## Starting design

The target is an HTH cro/C1-type domain-containing protein from Bacteroidota, and the binder is a 120-residue nanobody.

Target sequence: MSTNVIKKNKTKQIRLDICSQFSRVCNMDDIDLFKKNLGKRIAQLREERGLTQPNLGALINKDFQSISRIENGHVNASGYILKQIADALKVSMNDLFDFDSTID

Starting nanobody: QVQLVESGGGLVQAGGSLRLSCAASGSTSNIYVMGWYRQAPGKQREVVATSTSEGFINYADSVKGRFTISRDNDKNTVDLQMNNLKPEDTADYYCRALLLRSGYRADRYWGQGTQVTVSS

Computed backbone of the complex, before any changes:
Amino acid sequence: MSTNVIKKNKTKQIRLDICSQFSRVCNMDDIDLFKKNLGKRIAQLREERGLTQPNLGALINKDFQSISRIENGHVNASGYILKQIADALKVSMNDLFDFDSTID
Amino acid sequence: QVQLVESGGGLVQAGGSLRLSCAASGSTSNIYVMGWYRQAPGKQREVVATSTSEGFINYADSVKGRFTISRDNDKNTVDLQMNNLKPEDTADYYCRALLLRSGYRADRYWGQGTQVTVSS
């Protein structure tokens, strides 16, 4: 990551004001990164277990399109959905959120 | 501790067949996934076929209809029947096992590999 926008004090105050009006916008980079990392982790754990997206969907009574959207980082899955995924993949919730783990 | 030993690799002419076998030994209770991966020179390792203890079998698109994975849970073996081999199937083939231990801890093991060469 090259030198990005370094926020001035005035720019920081303006962003805080925008965040209070458009709370989703202030969280977009963090939320987008979280969704992408979680989706990647789910795909890695699923593939490691020899499962396709349709296989995982069947295990939690969801269509494969729902799994695909989660894995591609397009949706913020609910905690209940994440628990179902963790149980189907036979992992703990801690393992599910371990985005920095390398799987062979 | 688990050891995986592959066998069955070799040189074969295009259109021919080979059967790979992998045997797991050691602390082999609760093997959840067994599968075959391959790595051609200068390429990333890719999945070829996998078999879960729940009965899911999946293949890479490039091998569907030509390769068949079979698993014997009593012997802890997994075989890969490779038919209609093509030069692009040339690679080192690796057996992999994933075991689920208590508390959903996953242990992962690789074999040493067996070379498959398909000549035109």

Every structure, gain, loss and tie described here is a computed estimate rather than a measurement. Numbering is sequential along each chain, not by an antibody scheme, and residues belong to the binder unless marked as the target's.

In CDR1, Y32 lies against target R49 and K90, and V33 against target R49. In CDR2, T50 meets target G50, E54 forms a salt bridge with target K90, and F56 covers target L51, N55 and L59. N58 touches target T52 and hydrogen-bonds to target N55 and the target G50 backbone. In CDR3, R96, L98 and R108 gather around target E48, while L100 and Y104 reach target K90.

## Trial 1: R108->S

The sequence containing R108->S is predicted to bind more loosely than the starting design. R108 forms a salt bridge with target E48 and touches target I103, whereas the serine variant has no reliable pose. Those contacts seem to outweigh any repulsion from nearby target R49.

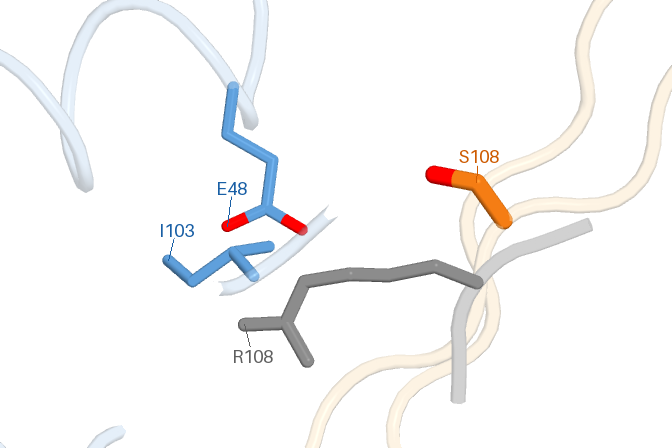
R108->S beside target E48 and I103, with the old side chain gray, the new one orange and target residues blue. Dashes in these pictures mark polar contacts in a single prediction; a bond that most other predictions lack is treated as absent in the text.

## Trial 2: L98->S

For the L98->S variant, predicted affinity falls sharply relative to the start. Leucine rests against target E48, and small, polar serine probably cannot fill that space, though the variant's placement is uncertain.

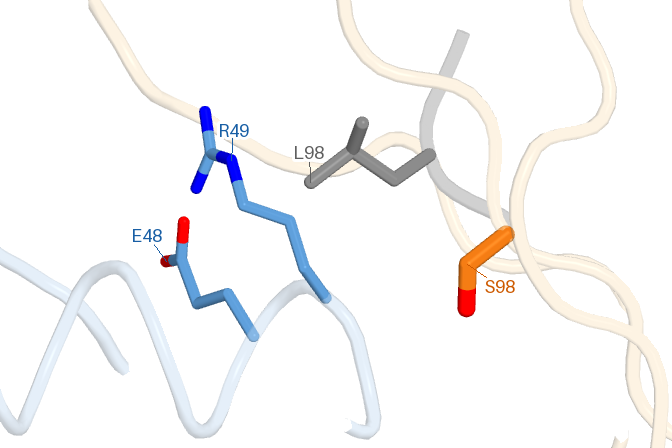
L98->S with target E48 and R49.

## Trial 3: F56->N

With F56->N, the binder is expected to bind far worse than the start. No dependable pose emerges. Asparagine is presumably a poor substitute for a ring covering two hydrophobic side chains, target L51 and L59.

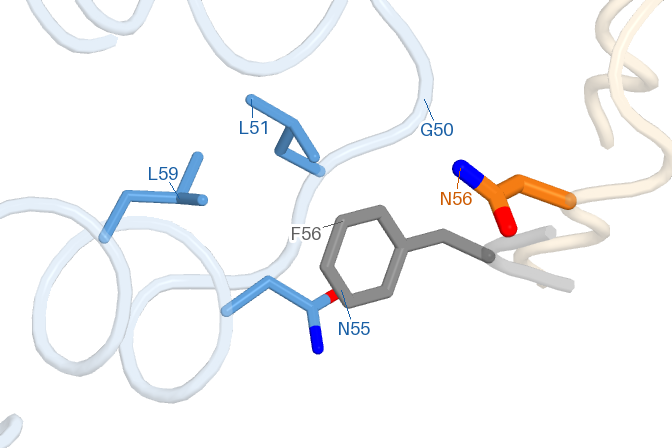
F56->N with target G50, L51, N55 and L59.

## Trial 4: Y104->R

The replacement Y104->R outperforms the start in predicted binding and gives the current lead. Arginine keeps tyrosine's contacts with target K90 and V91, adding a salt bridge to target D87 and a hydrogen bond to the target V91 backbone. Its long stem and charged tip plausibly let it pack and bond at once.

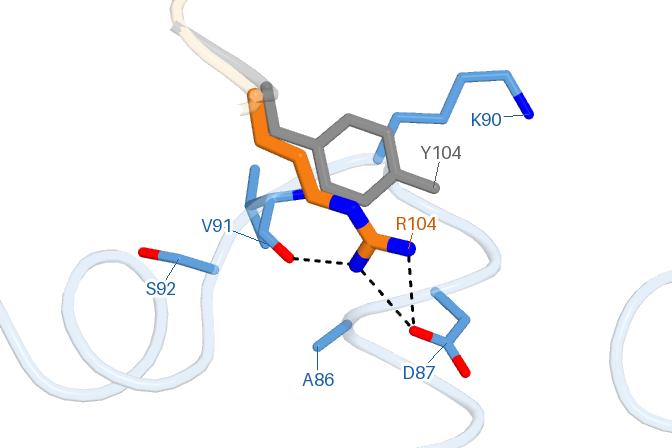
Y104->R with target D87, K90 and V91.

## Trial 5: Y32->T

After Y32->T, the binder shows a loss in computed affinity against the current lead. Tyrosine spans target R49 and K90, but threonine makes no lasting contact, probably for lack of reach. Although L100 picks up target R49, R104 loses its packing against target D87 and K90, along with its salt bridge.

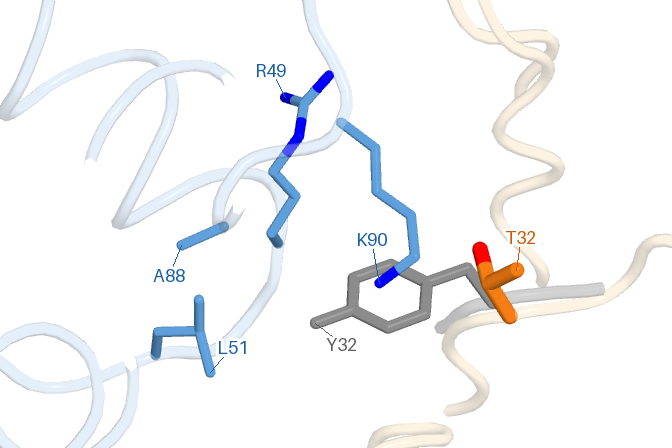
Y32->T with target R49, L51, A88 and K90.

## Trial 6: L98->K

L98->K yields a much looser predicted binder than the current lead. Lysine might seem a natural partner for target E48, yet the variant cannot be placed with confidence. Together with the serine result, this suggests that leucine's nonpolar packing matters more here than an opposite charge.

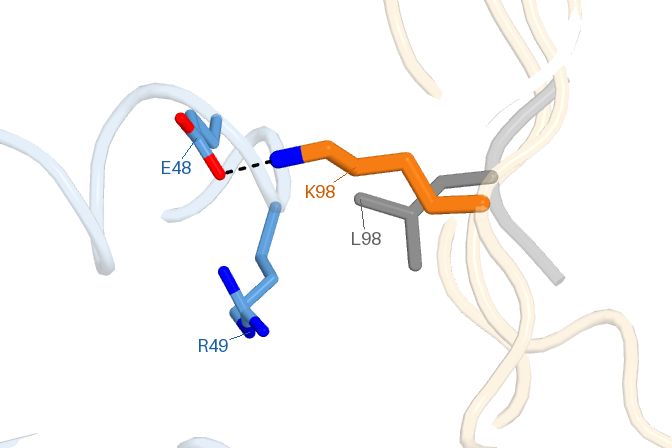
L98->K with target E48 and R49.

## Trial 7: L100->F

The sequence containing L100->F is modelled as binding far more loosely than the current lead. Leucine sits against target K90. A rigid ring may be too bulky for that spot, but there is no trustworthy pose to confirm it.

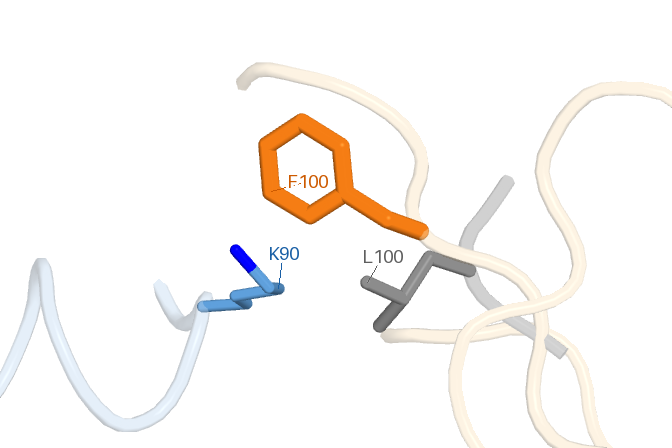
L100->F with target K90.

## Trial 8: R101->G

For the R101->G variant, predicted affinity falls below the current lead's. Neither residue holds a contact with the target, so direct interactions do not explain the drop. Elsewhere, L98 gains target R49 and R104 stops packing against target D87. Glycine may make CDR3 too flexible.

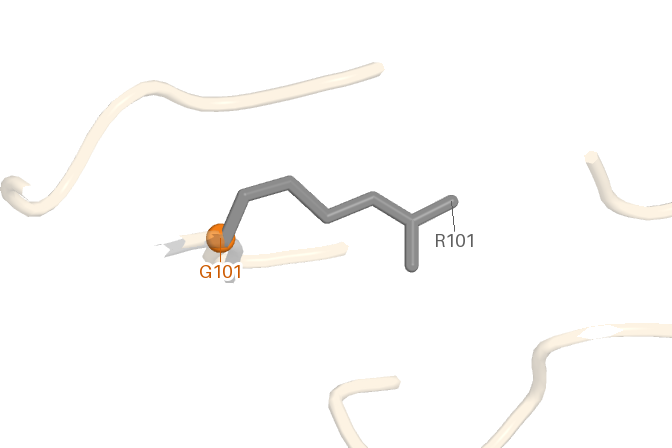
R101->G, with no target residue close enough to draw.

## Trial 9: T50->G

With T50->G, the binder is expected to bind much worse than the current lead. Threonine fits against target G50, which has no side chain. Removing the binder's side chain too probably leaves a gap, although the resulting pose is unresolved.

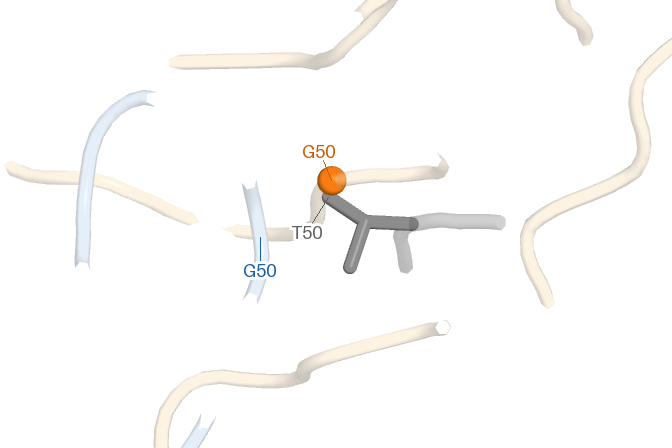
Binder T50->G with target G50.

## Trial 10: R108->Y

R108->Y underperforms the current lead by a wide margin in predicted binding. Here arginine touches target D104 and pairs with target E48. Neutral tyrosine cannot keep that salt bridge, a possible cause of the loss, and no reliable pose is found.

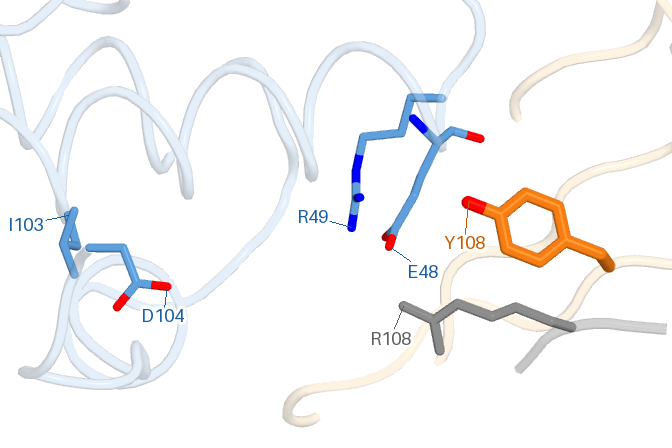
R108->Y with target E48, R49, I103 and D104.

## Trial 11: V33->A

After V33->A, the binder shows a gain in predicted affinity, and the replacement joins Y104->R in the current lead. Alanine only grazes target R49, where valine rests against it, but L98 now reaches that residue and T50 hydrogen-bonds to the target G50 backbone. The smaller side chain may let its neighbours settle in. The gain comes despite lost salt bridges from R96 to target E48 and from R104 to target D87.

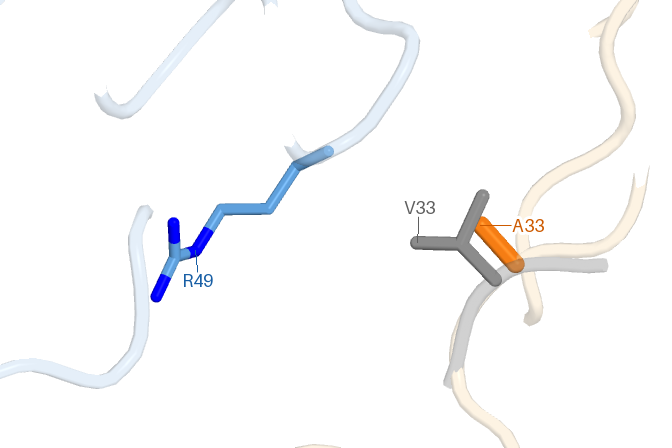
V33->A with target R49.

## Trial 12: L100->I

L100->I yields a tighter predicted binder than the current lead and is carried forward. Isoleucine keeps the contact with target K90 and adds target R49. Size is unchanged, so branching nearer the backbone probably fits better against the nonpolar stems of these charged residues.

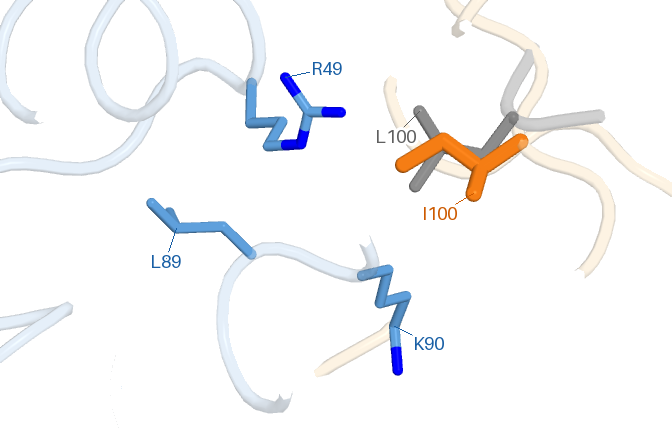
L100->I with target R49, L89 and K90.

## Trial 13: F56->K

The sequence containing F56->K is predicted to bind far more loosely than the current lead. Of the ring's partners, lysine keeps only target L51. The binder shifts, and T50 and N58 lose their hydrogen bonds to the target G50 backbone. New contacts with target E47 and I103 apparently do not compensate.

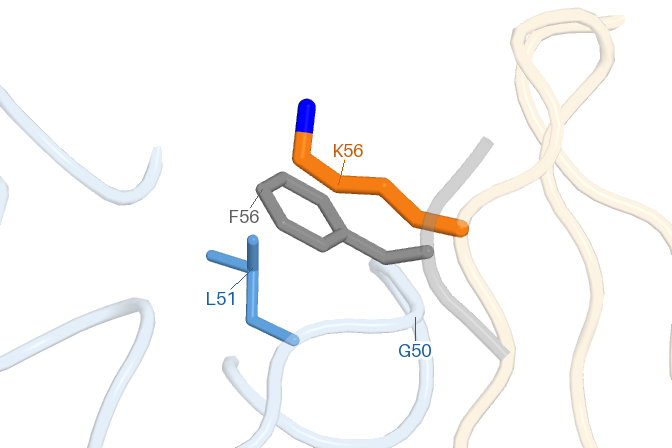
F56->K with target G50 and L51, the old binder laid onto the new pose.

## Trial 14: I100->Q

For the I100->Q variant, computed affinity falls steeply from the current lead's. Glutamine still touches target K90 but trades packing against target R49 for a hydrogen bond. That bond seemingly cannot repay the lost hydrophobic contact.

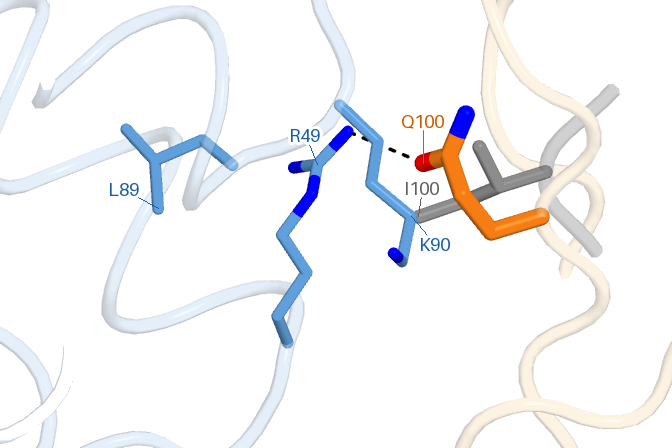
I100->Q with target R49, L89 and K90.

## Trial 15: R108->F

With R108->F, the binder is expected to bind about as well as the current lead, which stays unchanged. Arginine by now touches only target I103, and phenylalanine lies against target E48 instead. Having no salt bridge left to lose may explain the contrast with the earlier serine and tyrosine replacements.

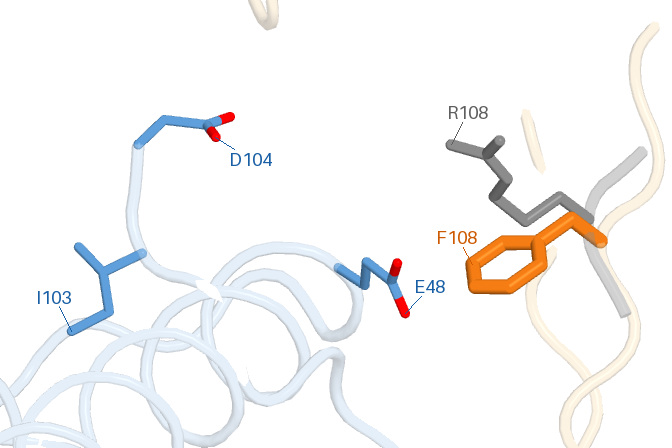
R108->F with target E48, I103 and D104.

## Trial 16: F56->L

F56->L falls far short of the current lead in predicted binding. Leucine merely brushes target G50 and L51, leaving target N55 and L59, and T50 loses its backbone hydrogen bond to the target. Hydrophobicity alone appears insufficient without the ring's reach and flat face.

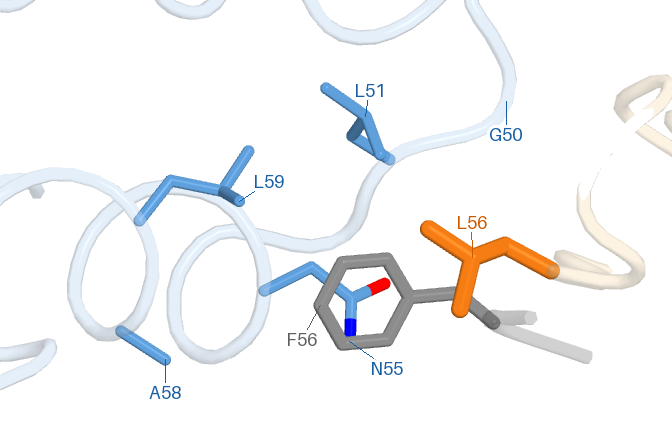
F56->L with target G50, L51, N55 and L59.

## Trial 17: N58->F

N58->F yields a binder predicted to be about as tight as the current lead, and it is not kept. Asparagine's hydrogen bonds give way to packing against target E47, G50, L51 and T52. The binder shifts, bringing Y37 onto target I103 and taking F56 off target L59. Gains and losses seem to cancel.

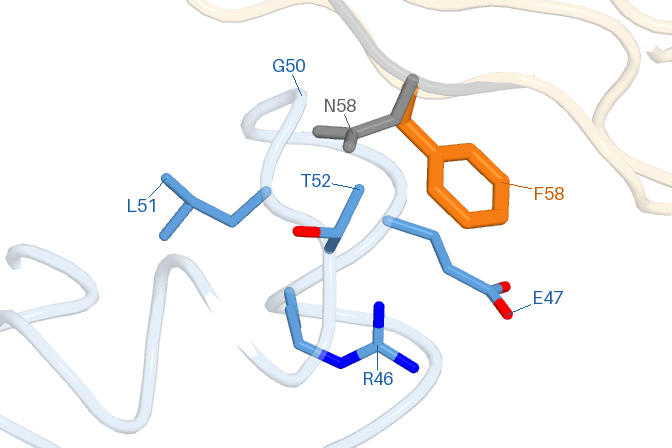
N58->F with target E47, G50, L51 and T52, the old binder laid onto the new pose.

## Trial 18: F56->N

After F56->N, now made in the current lead, the binder shows a large loss in predicted affinity. Asparagine touches only target G50, the binder moves, and T50 and N58 lose their hydrogen bonds to that residue's backbone. The ring appears to help hold CDR2 in position.

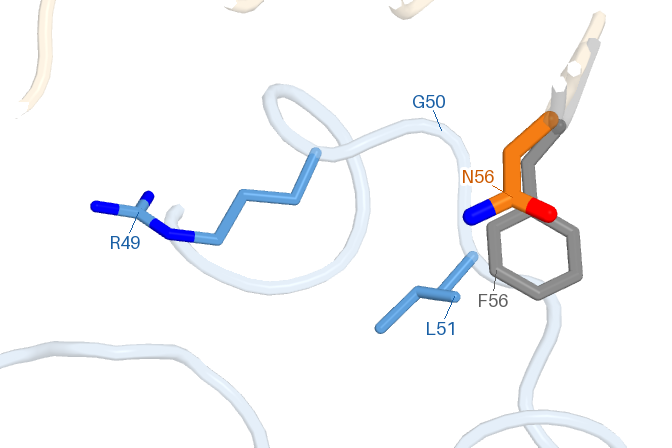
F56->N with target R49, G50 and L51, the old binder laid onto the new pose.

## Final design

The best design carries V33->A, L100->I and Y104->R. It is predicted to bind far better than the start, with a confidently modelled interface.

Final sequence: QVQLVESGGGLVQAGGSLRLSCAASGSTSNIYAMGWYRQAPGKQREVVATSTSEGFINYADSVKGRFTISRDNDKNTVDLQMNNLKPEDTADYYCRALLIRSGRRADRYWGQGTQVTVSS

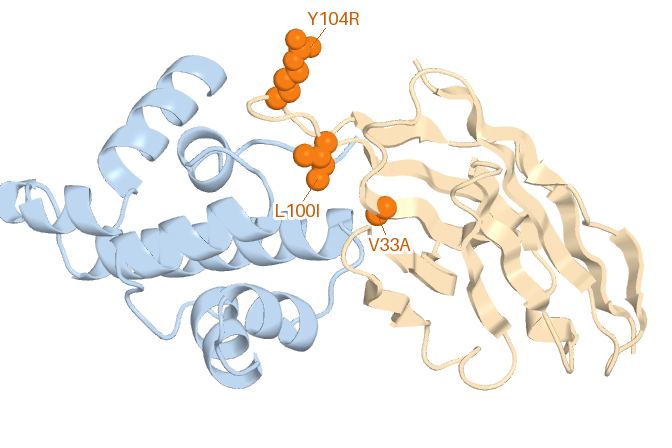
The final complex, with the target pale blue, the binder pale orange and side chains that differ from the start as orange spheres.

## What this target wants

The predictions favor phenylalanine at binder position 56, over target L51, N55 and L59, with T50 and N58 hydrogen-bonding to the target G50 backbone. They also favor packing along target E48, R49 and K90, supplied by aromatic Y32 and aliphatic L98 and I100, with a small alanine at 33.

Charged contacts look more changeable. Arginine is preferred to tyrosine at 104, although its contacts do not persist in the final interface. There, R105 pairs with target D98 and R96 hydrogen-bonds to the target E48 backbone. In this design, positions 58 and 108 each tolerate phenylalanine without benefit.

The predictions disfavor smaller or polar substitutes at 56, polar side chains at 98 or 100, a bulky ring at 100, threonine at 32, glycine at 50 or 101, and replacing R108 while it still pairs with target E48.